The surface this binder covers is built mostly from beta strands, along with neighbouring loops and a little helix. It belongs to the positive regulator of CheA protein activity from Myxococcota, and the sequence shown may be a single domain of that protein.

Target: MSVLHVLFRVGDAEYAIAADEVLQMESYDGATPVPNAAAHVAGIVQVRGRVVPVVDLRVRFNAPVRERTIDTRVVVAQRGERAVALLVDAAREVARLAPEQLKPPPPMVAAQSAGFVRAIAQVAGRMVMLIDLDRVVGEERLDGE

The binder is an antibody Fv with a heavy chain (HC) and a light chain (LC).

Starting design: VH: QVQLQQSGAELVKPGASVKLSCKASGYKFPFTEIYWVKQRPGQGLEWIGEIISNINLINFNEKFKSKATLTVDKSSSTAYMQLSSLTSEDSAVYYCTREDNHIYWGQGTLVTVSA VL: DIQMTQSPASLSVSVGETVTITCRASENIGNGIAWYQQKQGKSPQLLVYAANNGSDGVPSRFSGSGSGTQYSLKINSLQSEDFGSYYCQHLAIVPRTFGGGTKLEIK

Co-folded model of the target and the binder:
């Protein structure tokens, strides 16, 4: 059975997250800073009356941090009972990926992604890296929770 | 049993707009892909676009991006497609489909554009 | 965009024959393909999803196969109610393109 994924871009690389882990997507208008937050936490935003920490995936993945554009998005993801907003450079496409299309990340990709990528797939001739949401968010409590 | 009930046939003039509806019944699911398909008389099927209601994502075939507008009313379980600036090339049967763990089709709505 | 090349465009056959309809995707679509039957004046109906899974209520004489870029729909022992048009569709990415269709006619 194929599973619907949201495709998003961080820097020059393309990533995927299963759509059932996504609560919604929003344009990004900045985040309220939080003292003592980890470097990859841009701050907090309010989403439908709920305060949600913003994880800047450019920082988390050691990608270039570029000025926001009309395409900049937050992908609001569910981790257990907690929501996190993933700040990405664009998120406009979806794809269905069957389990047999998912391959383990090659050693170079695994090393460069710091363990945040659990699989790769080819979509329309492009390599797309499936993130491990738990590893991206981490075990530590995010400021603003 | 999932059923998709589409609105009735439309006879419209060139340059007008029309709003087609697709009401879903017999189903509840965490997220829903709804997409629309065009079929001109004697022709094949063309995918128009989709709305993924749980994440508020709308995607189009580029050919239809300026022609169609997709919306959903979750309270009535009804999807809508508005077609604007109608020409004779827009005369077709329009289907809605719903994809969950199965793919369901509505009965189709005939749109005829005639002076 | 991923193109779906469906063949043949039309086919004249007799009841009882075995028919194979093919679709080639311009790129790897995995199992992200569906097959539909459309009888004249009716909406399309799902026959096969995920390349090789028959939809509920579809007779076992319909079977799908293939992977990567090459896919087939096979109809064993054709019945009189099987005449009509058949379409493949990929569901991998946007746009979710249909094949050109196959009209199956009585010989």
């Amino acid at each position: 059975m194929s599973v619907l994924h949201v495709l998003f871009r961080v820097g020059d690389a393309e990533y995927a997250i299963a759509a059932d882990e996504v609560l919604q997507m929003e344009s990004y208008d900045g985040a309220t800073p939080v003292p003592n937050a980890a470097a990859h936490v841009a701050g907090i935003v309010q989403v439908r009356g709920r305060v949600v920490p913003v994880v800047d995936l450019r920082v988390r993945f050691n990608a270039p941090v570029r000025e926001r554009t009309i395409d900049t998005r937050v992908v609001v993801a569910q981790r257990g009972e907690r929501a996190v907003a993933l700040l990405v450079d664009a998120a406009r496409e979806v794809a269905r990926l069957a389990p047999e299309q998912l391959k383990p990340p090659p050693p170079m990709v695994a090393a460069q992604s710091a363990g945040f990528v659990r699989a790769i797939a080819q979509v329309a001739g492009r390599m797309v890296m499936l993130i491990d949401l738990d590893r991206v968010v981490g075990e530590e409590r995010l400021d603003g929770e | 049993q999932v059923q998709l009930q589409q609105s009735g046939a439309e006879l419209v003039k060139p340059g007008a707009s029309v709003k087609l509806s697709c009401k879903a019944s017999g189903y509840k699911f965490p997220f829903t892909e709804i997409y629309w398909v065009k079929q001109r008389p004697g022709q094949g099927l063309e995918w128009i676009g989709e709305i993924i209601s749980n994440i508020n994502l709308i995607n189009f075939n580029e050919k239809f991006k300026s022609k169609a507008t997709l919306t959903v009313d979750k309270s009535s379980s009804t999807a809508y497609m508005q077609l604007s600036s109608l020409t004779s090339e827009d005369s077709a049967v329009y289907y809605c489909t719903r994809e969950d763990n199965h793919i369901y089709w509505g009965q189709g709505t005939l749109v005829t554009v005639s002076a | 965009d991923i193109q779906m090349t469906q063949s043949p465009a039309s086919l004249s056959v007799s009841v009882g024959e075995t028919v194979t309809i093919t679709c080639r995707a311009s790129e790897n679509i995995g199992n992200g393909i569906a097959w539909y039957q459309q009888k004249q004046g009716k909406s399309p109906q799902l026959l096969v999803y995920a390349a090789n899974n028959g939809s509920d209520g579809v007779p076992s004489r319909f079977s799908g196969s293939g992977s990567g870029t090459q896919y087939s729909l096979k109809i064993n022992s054709l019945q009189s109610e099987d005449f009509g048009s058949y379409y493949c569709q990929h569901l991998a990415i946007v746009p979710r393109t249909f094949g050109g269709g196959t009209k199956l006619e009585i010989k």

Residues are numbered sequentially along each chain, not by an antibody scheme. Nothing here is measured in a lab: every structure and outcome is a computed prediction. Each step mutates the incumbent, the best design so far, and is judged against it.

Problem. Step 1 changes F to H at HC position 31 and A to Y at LC position 92. The starting design cannot be placed reliably on the target, so the old contacts are unknown. Would the binder be predicted to bind better or worse?

Solution. Far better, and this variant becomes the incumbent. LC Y92 forms a backbone-to-backbone hydrogen bond with target R96, hydrogen bonds to the backbone of target Q122 and A124, and rests against target V123. HC H31 makes no lasting contact. The contacts point to the tyrosine, but neither mutation is tested alone.

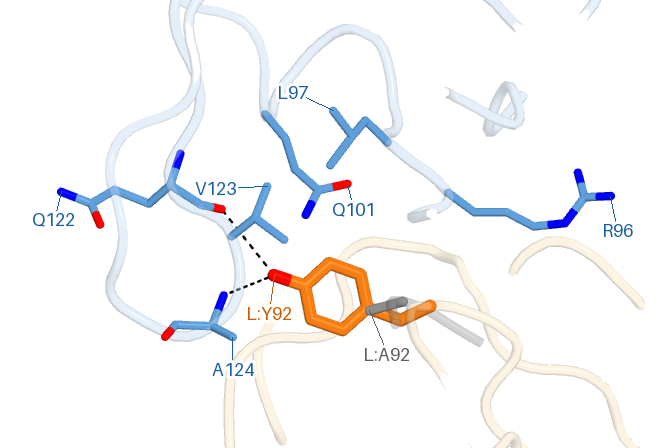
A to Y at LC position 92, with the old side chain gray, the new one orange, and target residues including R96, Q122, V123 and A124 blue. Throughout, dashed lines are the polar contacts of just the one model drawn; the description keeps to bonds found in a majority of the models.

Problem. Step 2 changes E to Y at HC position 99. The glutamate lies against target R96 and forms a salt bridge with it. Is this a mutation you would regret ordering?

Solution. No, predicted binding improves, and the mutation is kept. HC Y99 still packs against target R96, and LC Y92 gains contact with target L97. An aromatic ring can lie along arginine's flat guanidinium group, which may repay the lost salt bridge in this setting.

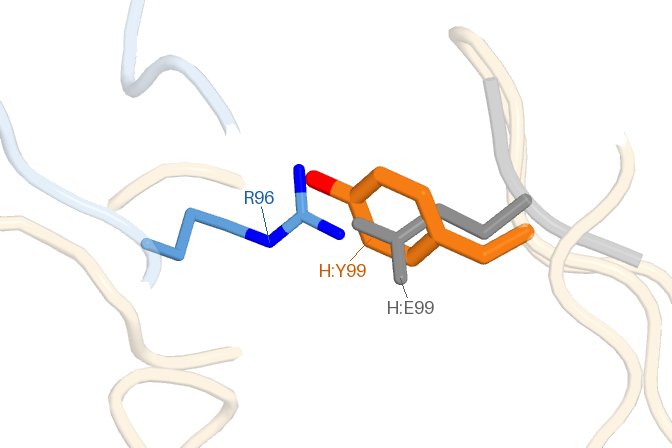
E to Y at HC position 99, beside target R96.

Problem. Step 3 changes G to E at LC position 32, where glycine only grazes target S2. Does the variant bind more tightly than the incumbent in the prediction?

Solution. No, about as tightly, so the incumbent stays. LC E32 hydrogen bonds to target S2 and lies against target R96. However, LC N31 loses its own bond to target S2, and LC Y92 leaves target L97. The gains and losses plausibly cancel.

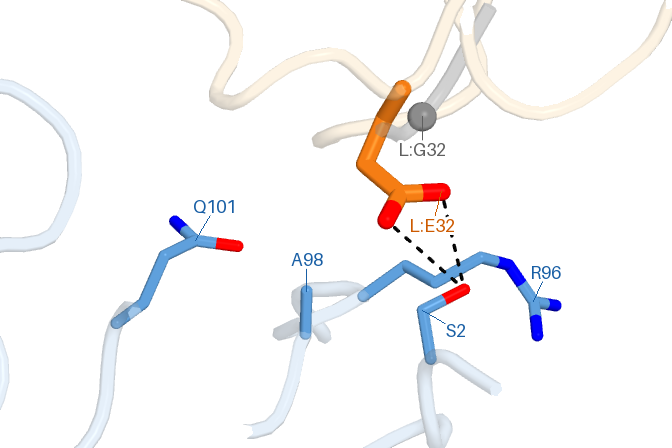
G to E at LC position 32, with target S2, R96, A98 and Q101.

Problem. Step 4 changes N to Q at HC position 54 and R to Y at LC position 96. The asparagine brushes target L23 and Q24, while the arginine sits near another positive charge, target R96. Would you expect better or worse binding?

Solution. Far worse, the prediction says, and both mutations are dropped. HC Q54 hydrogen bonds to the backbone of target V22, LC Y96 only skims target V94 and R96, and LC Y92 loses target L97. Removing a repulsion ought to help, and these contacts do not explain so large a fall.

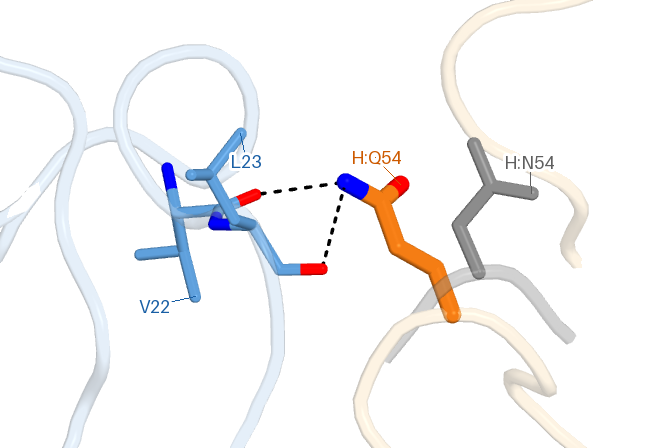
N to Q at HC position 54, with target V22 and L23.

Problem. Step 5 changes Y to L at HC position 99 and G to A at LC position 30. The tyrosine packs against target R96, and the glycine just reaches target Q101. Would you regret ordering this pair?

Solution. Probably; predicted binding gets worse, and the incumbent stands. HC L99 still meets target R96 and LC A30 presses on target Q101, but LC N31 loses target S2 and LC Y92 loses target L97. Leucine may suit arginine less than a ring does, or replacing glycine may shift the LC loop.

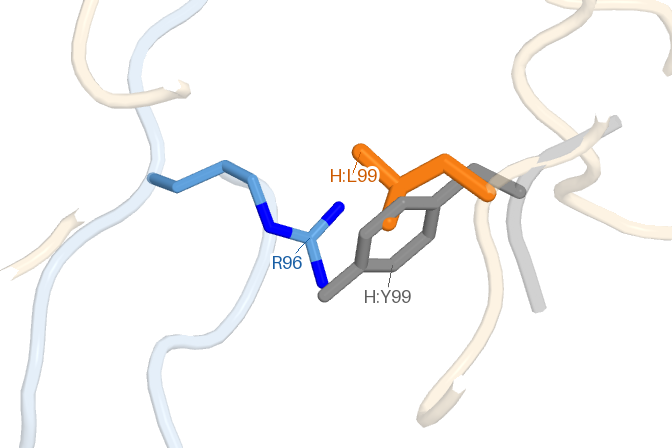
Y to L at HC position 99, beside target R96.

Problem. Step 6 changes L to F at HC position 57 and G to N at LC position 30. The leucine rests on target M25, and the glycine grazes target Q101. Is this variant predicted to bind more tightly than the incumbent?

Solution. No, far less tightly, and it is set aside. HC F57 spreads over target V6, M25, R92, E93 and V94, and LC N30 meets target Q101. The same LC contacts disappear as in step 5, which casts suspicion on replacing the glycine, though the pair cannot be separated.

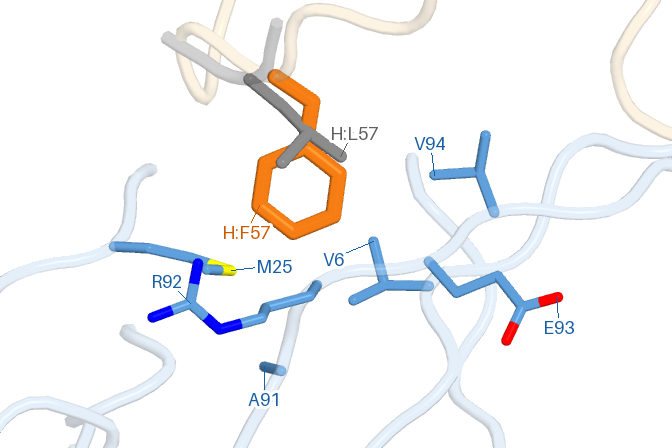
L to F at HC position 57, with target V6, M25 and A91 to V94.

Problem. Step 7 pairs L to F at HC position 57 with R to Y at LC position 96. The old residues sit against target M25 and near target R96, respectively. Would modelled binding be better or worse?

Solution. Far worse, so nothing carries forward. HC F57 covers the same patch as in step 6, LC Y96 only brushes target L4 and R96, and LC Y92 loses target L97. As in step 4, the new tyrosine finds no firm partner and may fit poorly in this version of the loop.

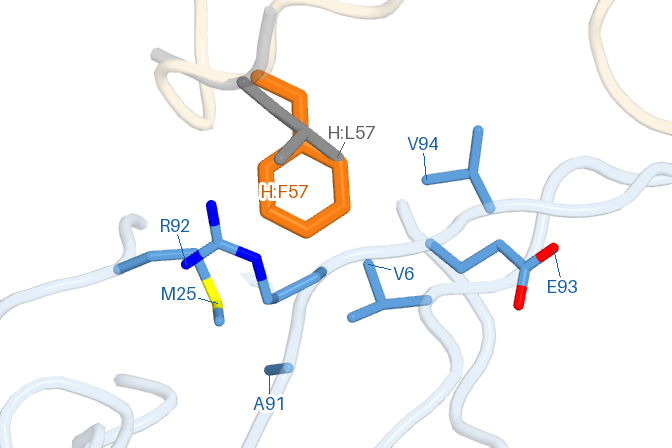
L to F at HC position 57, among target V6, M25, R92, E93 and V94.

Problem. Step 8 changes E to R at HC position 50, Y to E at HC position 99 and N to H at LC position 31. In that order, the old residues graze target V94, pack against target R96 and hydrogen bond to target S2. Is this an order you would regret?

Solution. Probably; predicted binding is far worse, and the variant is discarded. It has no reliable placement on the target, so there are no new contacts to read. Adding arginine opposite an arginine-bearing surface could be costly, but any of the mutations may contribute.

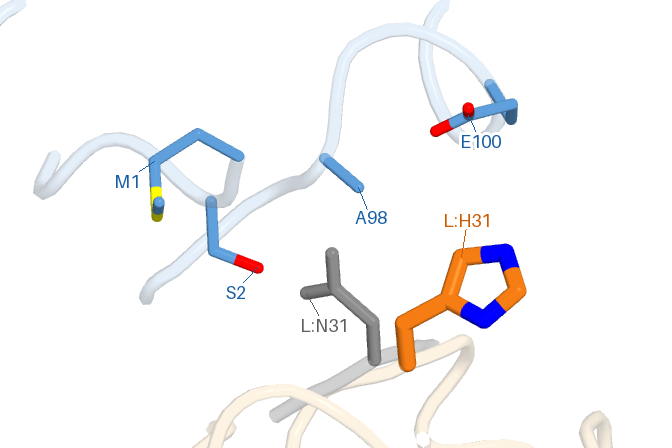
N to H at LC position 31, with target M1, S2, A98 and E100.

Problem. Step 9 changes Y to N at HC position 35 and L to D at HC position 57. The tyrosine lightly touches target R96, and the leucine rests on target M25. Should we expect tighter binding than the incumbent's?

Solution. No, predicted binding is far weaker, and the incumbent remains. The binder's position is too uncertain to assign contacts. Putting a charged aspartate against methionine is a plausible cause, as is losing the tyrosine's bulk.

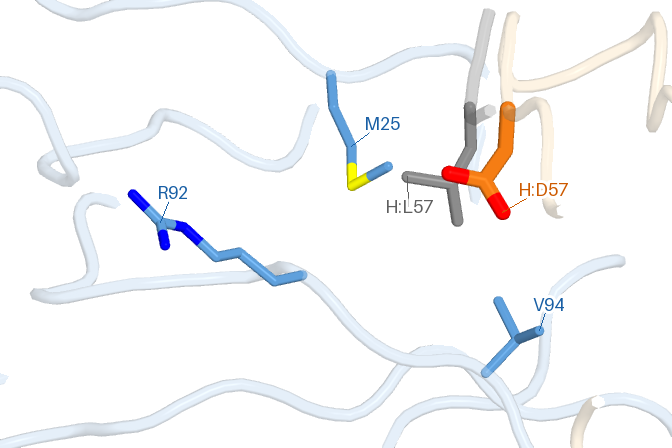
L to D at HC position 57, with target M25, R92 and V94.

Problem. Step 10 changes G to N at LC position 30 and V to T at LC position 94. The old residues make glancing contact with target Q101 and target V94, respectively. Would binding be predicted to get better or worse?

Solution. Far worse, and neither mutation is retained. LC T94 still only skims target V94, while LC N30 packs against target Q101. Again LC N31 loses target S2 and LC Y92 loses target L97. These losses accompany each replacement of LC G30, suggesting that the loop needs glycine's small size or backbone freedom.

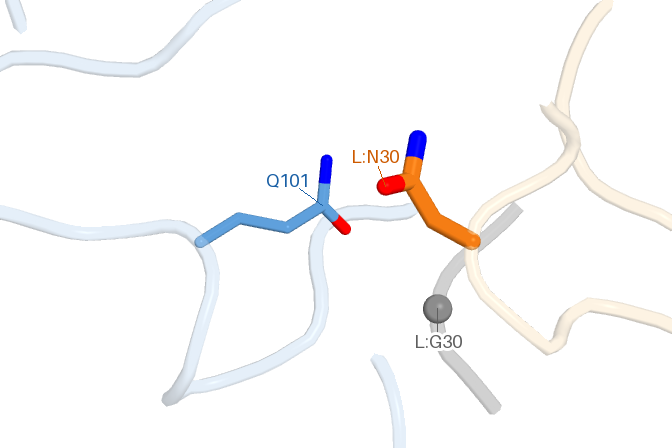
G to N at LC position 30, beside target Q101.

Problem. Step 11 changes G to E at LC position 32, V to T at LC position 94 and R to Y at LC position 96. The glycine grazes target S2, the valine grazes target V94, and the arginine lies near target R96. Would you regret ordering them together?

Solution. No, predicted binding improves, and all three enter the incumbent. LC E32 hydrogen bonds to target S2 and packs against target R96. LC T94 now nestles against target V94, bonding to its backbone through both main chain and side chain. LC Y96 hydrogen bonds to target R96.

Elsewhere, HC I55 gains packing with target L23 and a backbone bond with target M25, and HC L57 reaches target V6. LC N31 gives up target S2, and LC Y92 gives up target L97 and its bond to target A124. None of these mutations appears in an earlier improvement, so they probably cooperate, perhaps by seating the binder differently.

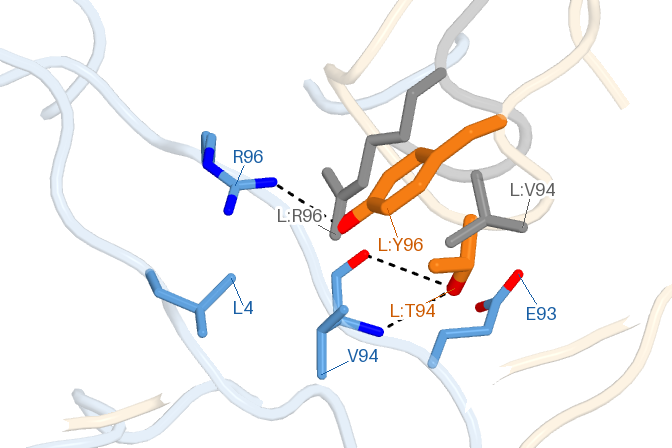
R to Y at LC position 96 and V to T at LC position 94, with target L4, E93, V94 and R96.

Problem. Step 12 changes I to D at HC position 58 and Y to E at HC position 99. The isoleucine has no consistent target contact, and the tyrosine lies against target R96. Does the modelled variant bind more tightly than the incumbent?

Solution. No, about as tightly, and it is not adopted. HC D58 brushes target R92, and HC E99 forms a salt bridge with target R96. The tyrosine's advantage from step 2 is not evident here, perhaps because the surroundings have changed or the aspartate compensates.

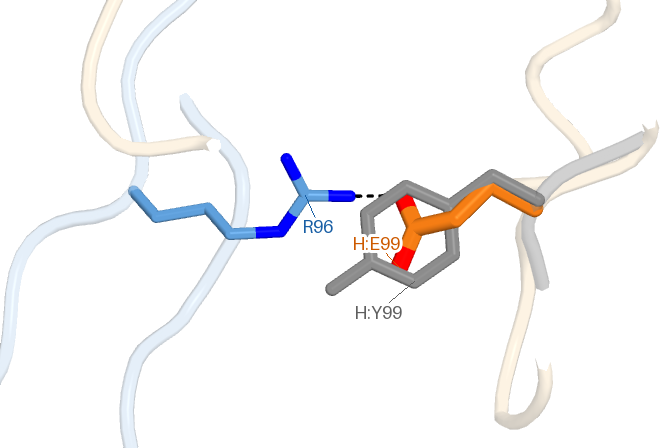
Y to E at HC position 99, beside target R96.

Problem. Step 13 changes Y to S at LC position 96, where tyrosine hydrogen bonds to target R96. Would you predict better or worse binding?

Solution. Worse, by the computation, so the tyrosine stays. LC S96 makes no stable target contact. LC L91 also loses its backbone bond to target R96, LC Y92 leaves target V123, and HC N59 leaves target R92. Serine keeps a hydroxyl but is probably too short to reach the arginine or support its neighbours.

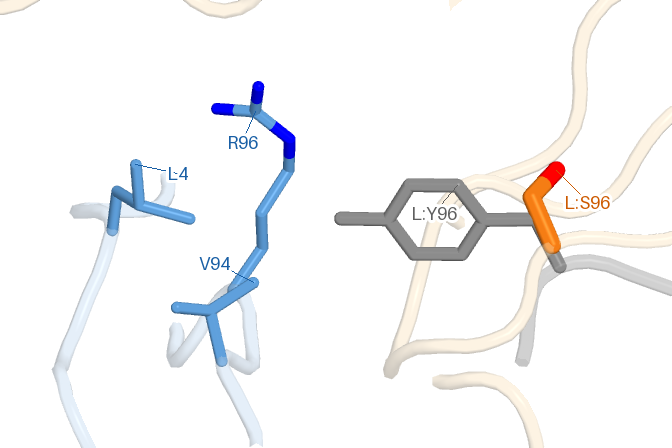
Y to S at LC position 96, with target L4, V94 and R96.

Problem. Step 14 changes L to F at HC position 57, where leucine now packs against target V6, M25 and V94. Is this one you would regret ordering?

Solution. No, it improves predicted binding and is carried forward. HC F57 keeps those partners and adds target A91, R92 and E93, although HC N59 loses a hydrogen bond to the backbone of target R92. The broader ring probably covers this partly hydrophobic patch more fully. Steps 6 and 7 may therefore reflect the accompanying mutations or the earlier LC.

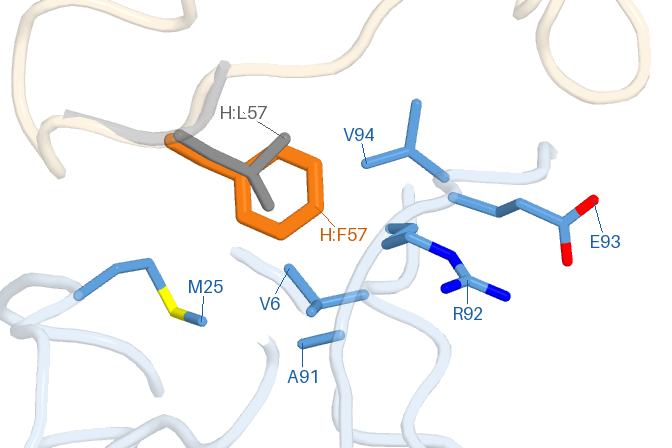
L to F at HC position 57, shown with target V6, M25 and A91 to V94.

Problem. Step 15 changes E to D at LC position 32, Y to L at LC position 92 and Y to N at LC position 96. All the old residues contact target R96. LC E32 also hydrogen bonds to target S2, while LC Y92 bonds to target Q101 and rests on target V123. Is the variant expected to bind more tightly than the incumbent?

Solution. No, far less tightly, and it is dropped. LC D32 scarcely reaches target S2 and R96, and LC N96 has no steady partner. LC L92 keeps the backbone bond to target R96 and the packing with target V123, but loses the rest. LC L91's bond to target R96 also goes, and other contacts reshuffle. Together, the shorter side chains seem unable to enclose the arginine.

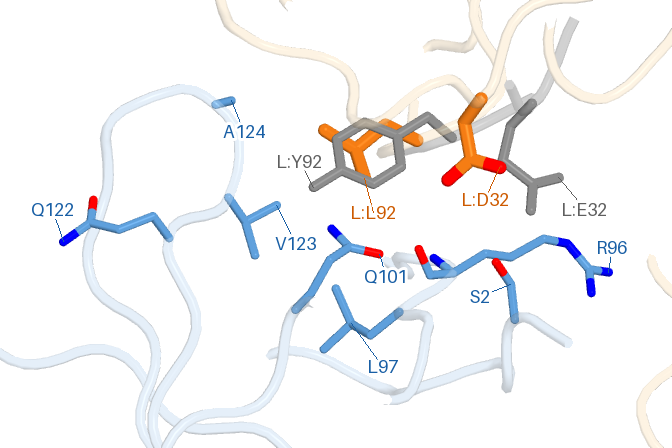
Y to L at LC position 92 and E to D at LC position 32, with target residues including S2, R96, Q101 and V123.

Problem. Step 16 changes I to E at HC position 55. The isoleucine packs against target V22 and L23 and pairs its backbone with that of target M25. Would computed binding be better or worse?

Solution. Far worse, and the incumbent holds. HC E55 keeps no steady contact, and HC F57 loses target R92 and E93. A carboxylate likely prefers water to this nonpolar surface and may draw the loop away, backbone bond included.

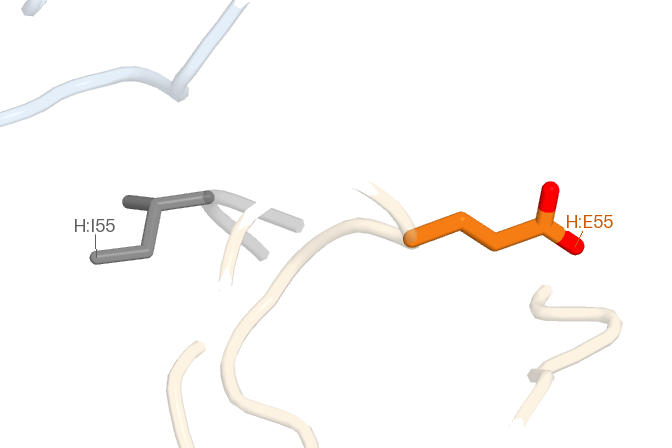
I to E at HC position 55, with the old binder laid onto the new pose and no target residue near enough to draw.

The best design overall comes from step 14. It carries H31, F57 and Y99 on HC and E32, Y92, T94 and Y96 on LC. Its interface is modelled with confidence, and its predicted binding is far better than the starting design's.

Final design: VH: QVQLQQSGAELVKPGASVKLSCKASGYKFPHTEIYWVKQRPGQGLEWIGEIISNINFINFNEKFKSKATLTVDKSSSTAYMQLSSLTSEDSAVYYCTRYDNHIYWGQGTLVTVSA VL: DIQMTQSPASLSVSVGETVTITCRASENIGNEIAWYQQKQGKSPQLLVYAANNGSDGVPSRFSGSGSGTQYSLKINSLQSEDFGSYYCQHLYITPYTFGGGTKLEIK

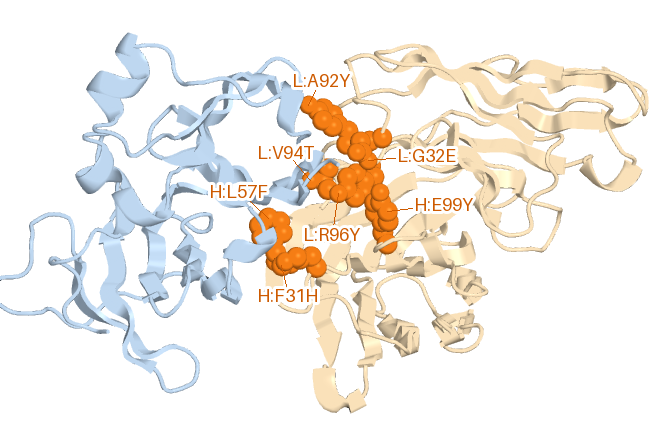
The whole final complex, with the target pale blue, the binder pale orange and the side chains that differ from the start as orange spheres.

The predictions favor a binder that surrounds target R96 with aromatic and acidic side chains long enough to reach it: tyrosines at LC 92 and 96, glutamate at LC 32, and a salt bridge from HC E33. Tyrosine suits HC 99, though glutamate may serve in some settings. They also favor backbone pairing, from LC Y92 to target R96 and from LC T94 to target V94, with the mutations at LC 32, 94 and 96 introduced as a set. On the HC side, they favor nonpolar residues: isoleucine at 55 against target V22 and L23, and, once that LC set is present, phenylalanine at 57 over target V6, M25 and V94.

They disfavor a negative charge at HC 55 and a short side chain at LC 96. On the weaker evidence of combined mutations, they also argue against aspartate at HC 57, arginine at HC 50 and replacing the glycine at LC 30.